Interviewer: The target is a LytTR family DNA-binding domain-containing protein from Flavobacteriaceae.

Target sequence: MFVRSDRRMIKIDFNAIIYIESYSDYIKIHLANETITTREAISAIEAKLPKEQFIRIHRSYILSIANITSFTHEEITINNKSLPISRSYKKDVLNILEKF

Starting antibody Fv, with heavy (HC) and light (LC) chains each numbered sequentially: VH: EVKLEESGGGLVQPGGSMKLSCAASGFTFSLYYYDWVRQSPEKGLEWVAEIDKGKNKLAIHYAESVKGRFTVSRDDSKSSVYLQMNSLRAEDTGIYYCSGGYSNYWGQGTLVTVSA VL: QVVLTQSPGIMSASPGEKVTITCSASSSVDQMYWFQQKPGTSPKLWIYSTSNLASGVPARFRGSGSGTSYSLTISRMEAEDAATYYCQQVDEDSETFGGGTKLEIK

Backbone model:
């Protein structure tokens, strides 16, 4: 996908995305070696992402499923970082991840 | 075959107490959280309580209408969920369902009638 | 607490008709769940994550919406779809069901 960052359109490969974080009016797209910041709502970015590859776990977090290493009912570990599952997404997250 | 089976319902007077049980089989009980949901003609479906294993202790939530009166519990060794209901009111009358498997599995319900 | 208002309360549809059931929330919710219930049976999870069909749900069903406005749509009514449909939301402290929509076959 293409996102606007620093007055440029930047191509981001879905397979390069580790996780996405909401930050005020911007989002941070975390890649292996860099972070790309773009002015968009996290819900608008979620709509661009393939459902088979990404999971919304919190109003502030979208994760690449392939990069998840472990999870509980309350948090998901991705890239040695633990991110919270909010209760409003818990049923979805557990229904989706049980299938993997 | 996945099964949830509620029991313990019946007739009780206002102010009385009752304990419901939900026995689970056909899946790994400890992997899931569980909900109690009740149904009446007046209110339709109404969530009552949820119980899950948290990191260090149980994660429990109650509907505002039952806080302080109802206690949900689980015994993983018996694959069972319980609902202790105290200070019962006429408004607590309904069919009580146990739900698991992230809402994919429901028991058949047990009727609780609170009447003088 | 979030209040869910379903509309209509009761409706009838002929075989092959498009059916739309709405669920309005008193404040913004993150996701909507839908349950089907037939008389004398327990509720069944029908749609989760607003638009994902539960296992065994026919493809003629669709869920959609965001914020405070959600819907369940049947592209072509079948006799077996006659049931009561409930929407549900979950927030950090509670869960709320809508009042239900009773769908009858003509």
């Amino acid at each position: 996908m293409f996102v606007r960052s620093d007055r440029r359109m930047i191509k981001i490969d879905f397979n390069a995305i580790i996780y996405i974080e909401s930050y005020s009016d911007y989002i941070k797209i975390h890649l292996a070696n860099e972070t790309i910041t773009t002015r968009e709502a996290i819900s608008a970015i979620e709509a661009k992402l393939p459902k088979e590859q990404f999971i919304r776990i919190h109003r502030s977090y979208i994760l690449s499923i392939a990069n998840i290493t472990s999870f509980t009912h309350e948090e998901i570990t991705i890239n040695n970082k633990s991110l919270p599952i909010s209760r409003s997404y818990k049923k979805d997250v557990l229904n989706i991840l049980e299938k993997f | 075959e996945v099964k949830l089976e509620e029991s313990g319902g019946g007739l009780v007077q206002p102010g009385g107490s009752m304990k419901l049980s939900c026995a689970a089989s056909g899946f790994t009980f400890s992997l899931y959280y569980y909900d109690w949901v009740r149904q009446s003609p007046e209110k339709g479906l109404e969530w009552v309580a949820e119980i899950d294993k948290g990191k260090n202790k149980l994660a429990i939530h109650y509907a505002e209408s039952v806080k302080g009166r109802f206690t949900v519990s689980r015994d993983d060794s018996k694959s069972s969920v319980y609902l202790q209901m105290n200070s019962l009111r006429a408004e607590d009358t309904g069919i009580y369902y146990c739900s698991g498997g992230y809402s994919n599995y429901w028991g058949q319900g047990t009727l609780v009638t609170v009447s003088a | 607490q979030v209040v869910l208002t379903q509309s209509p309360g009761i409706m009838s549809a002929s075989p092959g008709e498009k059916v739309t059931i709405t669920c309005s929330a008193s404040s913004s919710v993150d996701q909507m769940y839908w349950f089907q219930q037939k008389p004398g049976t327990s509720p069944k999870l029908w749609i989760y994550s607003t638009s994902n069909l539960a296992s065994g749900v026919p493809a003629r069903f669709r869920g959609s919406g965001s914020g405070t406005s959600y819907s369940l749509t049947i592209s072509r009514m079948e006799a077996e779809d006659a049931a009561t449909y409930y929407c549900q939301q979950v927030d950090e402290d509670s869960e709320t069901f809508g009042g239900g929509t009773k769908l009858e076959i003509k």

Designer: All structures and effects here are computed, not measured, and come from assessing the predicted binding interface.

Interviewer: The first variant combines HC tyrosine 102 to glutamine with LC asparagine 52 to glutamate. What do the original residues touch?

Designer: HC Tyr102, in CDR-H3, lies against Leu94, Asn95 and Glu98 on a target helix, with a backbone hydrogen bond to Asn95. LC Asn52 hydrogen-bonds to target Lys51. Computed binding goes down. The glutamine keeps the backbone bond, reaches Leu94 and Phe100 and bonds to Glu98, but no longer packs against Asn95, while the glutamate only grazes Lys51. Either mutation could be responsible.

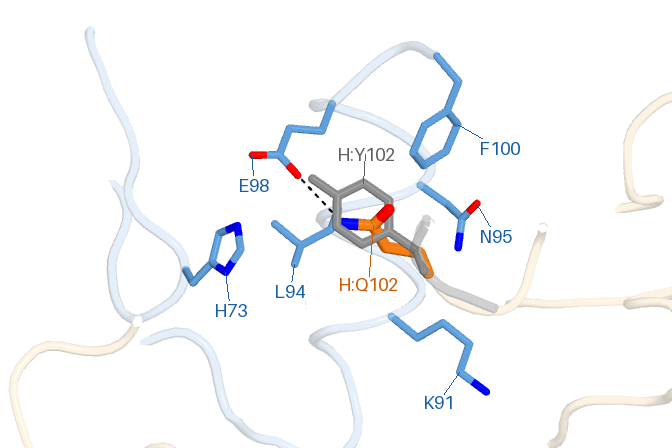
HC tyrosine 102 to glutamine near target Leu94, Asn95, Glu98 and Phe100, with the old side chain gray, the new one orange and the target blue. The close-ups each come from a single predicted structure, whose polar contacts are dashed; the text counts only contacts that most of the models share.

Interviewer: What about HC tyrosine 102 to leucine, alone?

Designer: Replacing that same ring on the helix is expected to hurt. Leucine still touches target Leu94, Asn95 and Glu98, but the backbone bond to Asn95 disappears, as does the bond from HC Asn104. Hydrophobicity alone seems insufficient, perhaps because a flat ring seats the loop better.

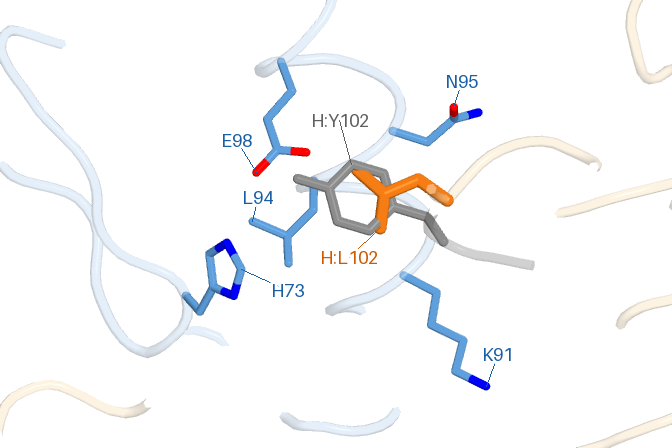
HC tyrosine 102 to leucine, with target Leu94, Asn95 and Glu98.

Interviewer: And its neighbor, HC serine 103 to asparagine?

Designer: The serine rests against target Lys91 and hydrogen-bonds to it. This mutation is computed to be unfavorable. Asparagine makes the same contacts, so they don't explain the drop.

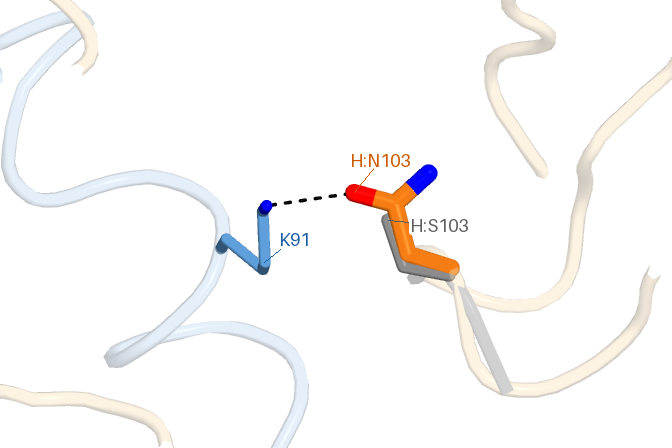
HC serine 103 to asparagine beside target Lys91.

Interviewer: What happens with LC aspartate 30 to glycine plus LC aspartate 91 to alanine?

Designer: LC Asp30, in CDR-L1, bonds to target Ser88 and packs against it and Tyr89. LC Asp91, in CDR-L3, holds target Arg87 through its backbone. Computed binding stays about level, and the parent sequence is kept. Glycine loses those contacts, while alanine preserves the backbone bond, which needs no particular side chain. New bonds elsewhere, including HC His61 to Arg87, may compensate.

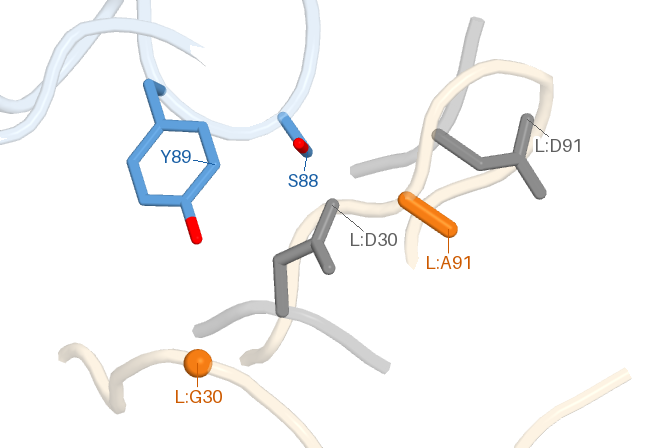
LC aspartate 30 to glycine and aspartate 91 to alanine, with target Ser88 and Tyr89.

Interviewer: Take HC aspartate 52 to glycine with LC glutamate 92 to leucine.

Designer: HC Asp52, in CDR-H2, forms a salt bridge with target Lys90 and a hydrogen bond with His73. LC Glu92 lies against target Ser86 and Arg87 and bonds to the arginine's backbone. Computed binding goes down sharply, and the complex can no longer be placed reliably. Removing acids beside basic target residues is a plausible cause, though I can't divide the blame.

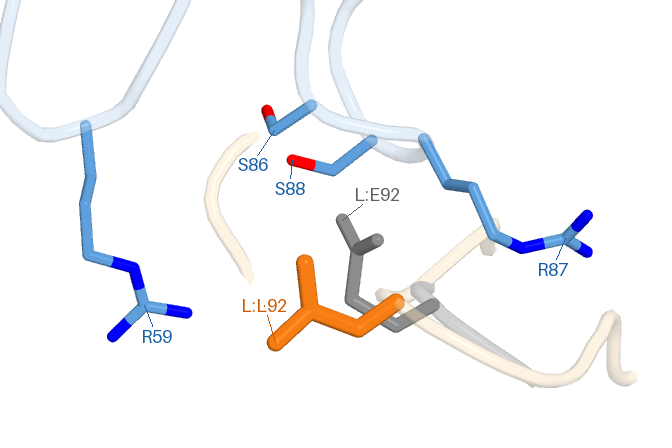
LC glutamate 92 to leucine near target Arg59, Ser86, Arg87 and Ser88.

Interviewer: How about HC glycine 54 to leucine with LC serine 28 to proline?

Designer: The glycine, in CDR-H2, just brushes target Glu74, and the serine has no lasting contact. The pair is expected to help, and this becomes the parent sequence. Leucine only skims His73 and Glu74, proline stays off the target, and HC Lys55 loses its backbone bond to Glu74. The contacts don't account for the gain. Proline might stiffen CDR-L1, but neither mutation is isolated.

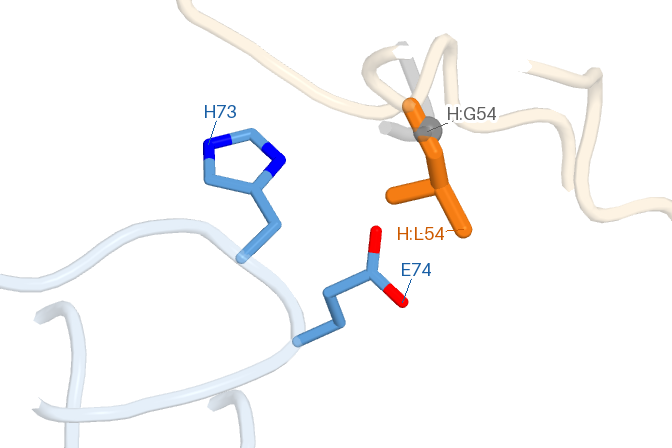
HC glycine 54 to leucine beside target His73 and Glu74.

Interviewer: On that parent sequence, what does HC tyrosine 102 to phenylalanine do?

Designer: The tyrosine still covers target Leu94, Asn95 and Glu98. Losing its hydroxyl is computed to be roughly neutral, so tyrosine stays. Phenylalanine keeps both the packing and the backbone bond to Asn95. Since the leucine and glutamine variants fare worse, I infer that the aromatic ring is what matters.

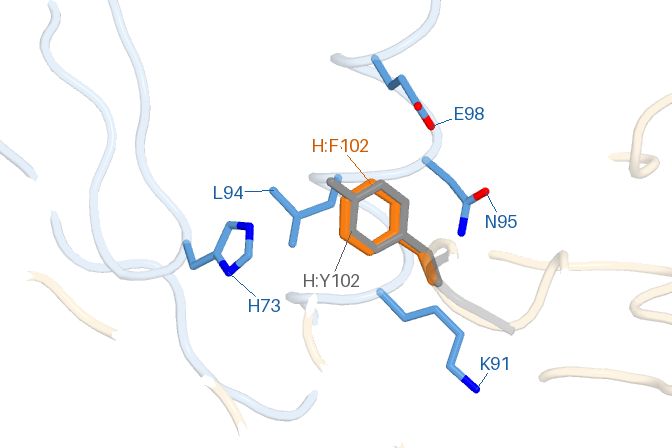
HC tyrosine 102 to phenylalanine against target Leu94, Asn95 and Glu98.

Interviewer: And LC serine 49 to arginine?

Designer: This CDR-L2 serine sits against target Asp92, bonding through both backbone and side chain. Arginine is expected to hurt badly, and no dependable binding arrangement emerges. A positive charge near an aspartate sounds attractive, but such a long side chain probably cannot fit where serine does.

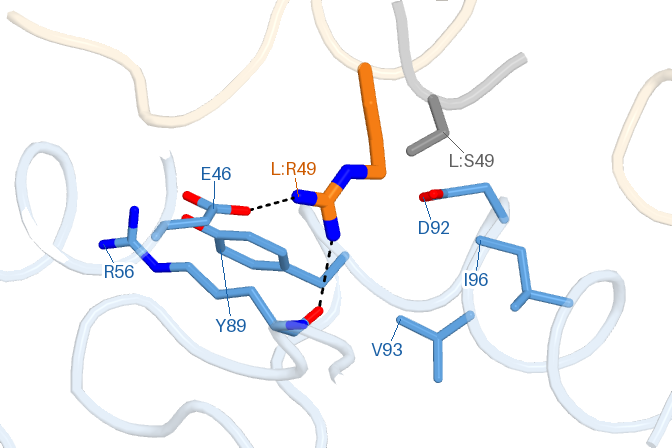
LC serine 49 to arginine near target Tyr89, Asp92, Val93 and Ile96.

Interviewer: What about HC leucine 54 to histidine?

Designer: The leucine has only glancing contact with target His73 and Glu74. With histidine, computed binding goes down steeply. The ring actually packs more closely, against Thr72 and Glu74, so the contacts give no clear explanation. Touching more of the target is not necessarily better.

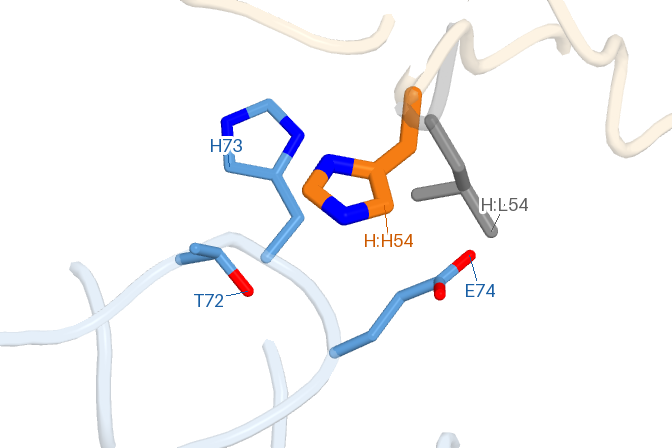
HC leucine 54 to histidine beside target Thr72, His73 and Glu74.

Interviewer: Consider HC asparagine 104 to glutamate together with LC serine 94 to isoleucine.

Designer: HC Asn104 hydrogen-bonds to target Asn95, and LC Ser94 bonds to target Arg87 through its backbone. The combination is computed to be strongly unfavorable. Isoleucine keeps its backbone bond, but glutamate finds no stable partner, and Asn95 also loses its bond to HC Tyr102 and its packing with LC Tyr48. I suspect the loosened hold on Asn95, although isoleucine may contribute.

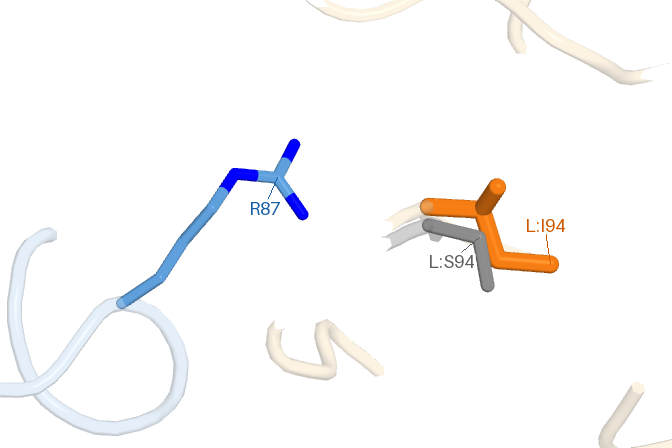
LC serine 94 to isoleucine next to target Arg87.

Interviewer: And HC tyrosine 32 to phenylalanine with LC aspartate 30 to tryptophan?

Designer: HC Tyr32, in CDR-H1, hydrogen-bonds to target Glu98, while LC Asp30 bonds to target Ser88 and touches Tyr89. Computed binding goes down a long way. Phenylalanine lacks the hydroxyl for the Glu98 bond. Tryptophan spreads across target Glu46, Arg56 and Tyr89, and LC Tyr33 loses its bond and packing with Asp92. Glycine at LC 30 is tolerated in the earlier pair, so added bulk seems a likelier problem than the missing aspartate, but the HC mutation could matter as much.

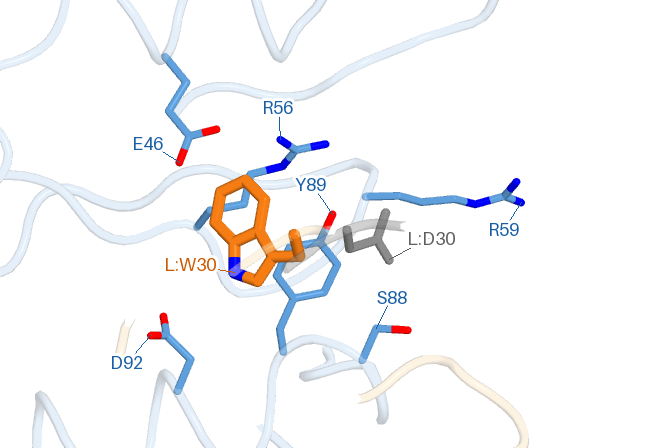
LC aspartate 30 to tryptophan among target Glu46, Arg56, Ser88 and Tyr89.

Interviewer: What comes of HC leucine 31 to arginine plus LC glutamine 88 to aspartate?

Designer: The leucine, in CDR-H1, makes a backbone bond to target His73, and the glutamine, in CDR-L3, hydrogen-bonds to target Lys91. Computed binding goes up, and both mutations enter the parent sequence. Arginine keeps the backbone bond and adds a salt bridge to Glu98, while HC Tyr32 loses its bond there. Aspartate forms a salt bridge with Lys91, and LC Glu95 switches from Arg87 to that lysine too. Better charge pairing is the likely reason, with neither mutation's share known.

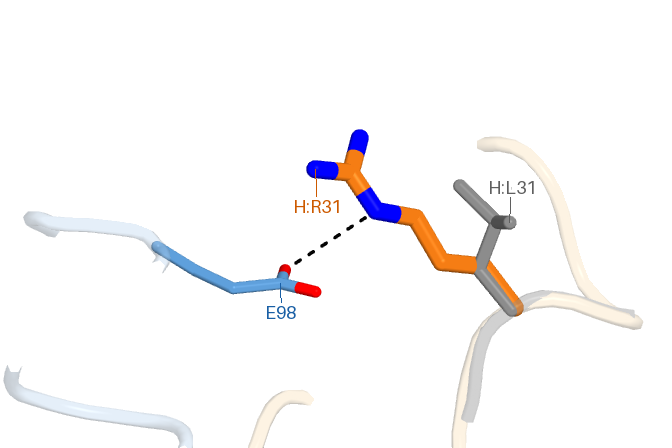
HC leucine 31 to arginine with target Glu98.

Interviewer: How does a framework mutation fare, LC tyrosine 48 to leucine?

Designer: In this parent sequence the tyrosine leans on target Asn95, its earlier bond to Lys99 now gone. Leucine is computed to be favorable and is carried forward. It packs against both Asp92 and Asn95. Elsewhere, HC Tyr32 regains Glu98 and HC Tyr102 trades its Glu98 bond for one to His73, though LC Ser49 loses its backbone bond to Asp92. The smaller side chain may let the helix settle more comfortably.

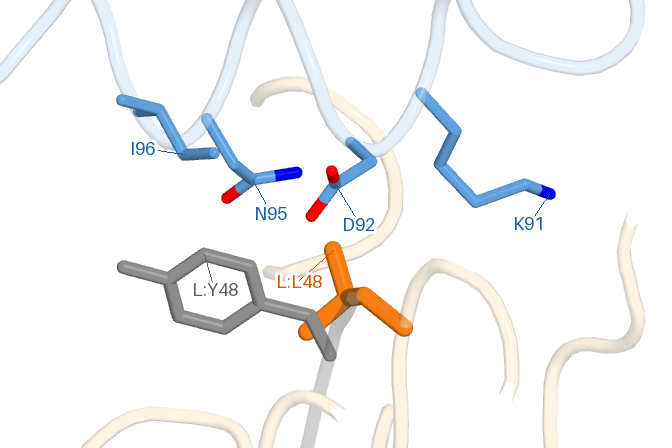
LC tyrosine 48 to leucine near target Lys91, Asp92, Asn95 and Ile96.

Interviewer: And LC tyrosine 33 to aspartate?

Designer: This CDR-L1 tyrosine packs against target Lys91 and Asp92 and bonds to the backbone at Ser88 and Asp92. Computed binding is essentially unchanged, so the tyrosine remains. Aspartate swaps those contacts for a salt bridge to Lys91, while HC Ser103 loses its bond to Lys91 and LC Ser49 its bond to Asp92. The gains and losses appear to cancel.

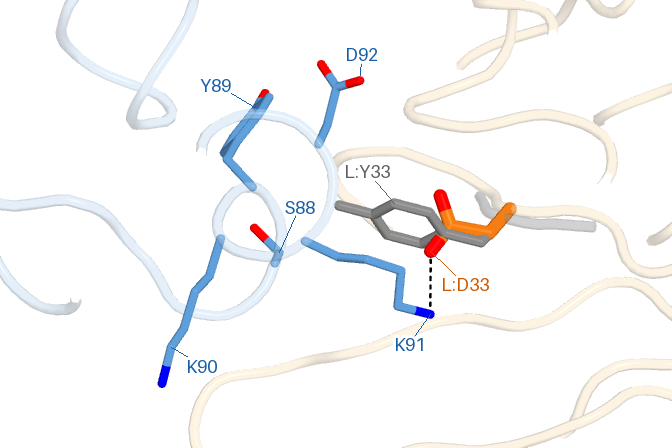
LC tyrosine 33 to aspartate near target Ser88, Lys91 and Asp92.

Interviewer: What about LC leucine 48 to isoleucine?

Designer: The leucine rests on target Asp92 and Asn95. The swap is expected to make little difference, and the parent sequence stands. Isoleucine touches the same residues, suggesting that a medium aliphatic side chain suits this spot with either branching pattern.

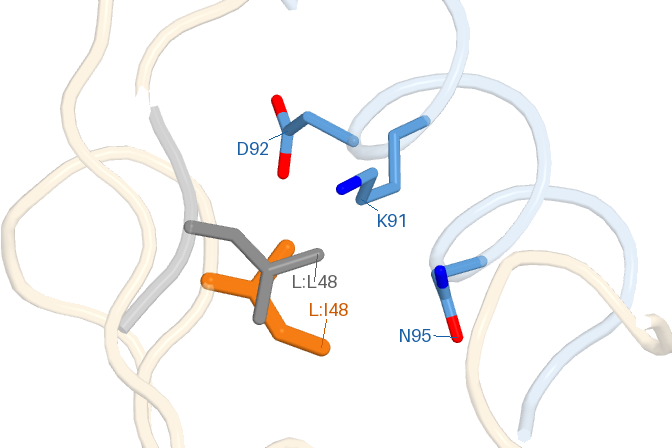
LC leucine 48 to isoleucine with target Lys91, Asp92 and Asn95.

Interviewer: Which design comes out best overall?

Designer: The one carrying HC leucine 31 to arginine and glycine 54 to leucine, with LC serine 28 to proline, tyrosine 48 to leucine and glutamine 88 to aspartate. Its computed binding is far above the starting design's, and the interface is confidently predicted. In that model, HC Arg31 keeps its backbone bond to target His73, but its salt bridge to Glu98 is absent, so that pairing is uncertain.

Final sequence: VH: EVKLEESGGGLVQPGGSMKLSCAASGFTFSRYYYDWVRQSPEKGLEWVAEIDKLKNKLAIHYAESVKGRFTVSRDDSKSSVYLQMNSLRAEDTGIYYCSGGYSNYWGQGTLVTVSA VL: QVVLTQSPGIMSASPGEKVTITCSASSPVDQMYWFQQKPGTSPKLWILSTSNLASGVPARFRGSGSGTSYSLTISRMEAEDAATYYCDQVDEDSETFGGGTKLEIK

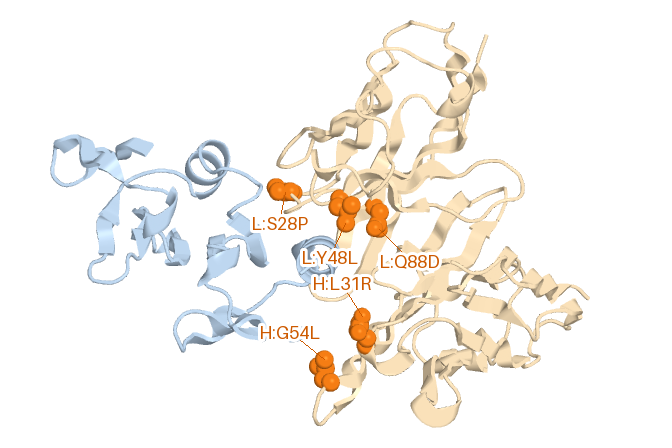
The whole final complex, with the target pale blue, the binder pale orange and side chains that differ from the start as orange spheres.

Interviewer: So what does this target want from a binder?

Designer: The predictions favor a close fit along the target's helical stretch from Arg87 to Glu98, supported by the loop at His73 and Glu74. Its basic residues pair with acids: HC Glu50 with Arg87 and Lys90, HC Asp52 with Lys90, and LC Asp88 and Glu95 with Lys91. CDR-L3 also holds Arg87 through its backbone.

Over target Leu94, Asn95 and Glu98, the models prefer an aromatic ring at HC 102, with serine at HC 103 for Lys91 and asparagine at HC 104 bonding to Asn95. Beside target Asp92, they favor a small serine at LC 49 and leucine or isoleucine at LC 48. The best design also keeps HC Tyr32 bonded to Glu98 and HC Leu54 against Glu74.

They argue against arginine at LC 49, histidine at HC 54, leucine at HC 102 and asparagine at HC 103. More tentatively, since the evidence comes from paired mutations, they discourage removing the acids at HC 52 and LC 92, adding bulk at LC 30, or disturbing the bonds to target Asn95.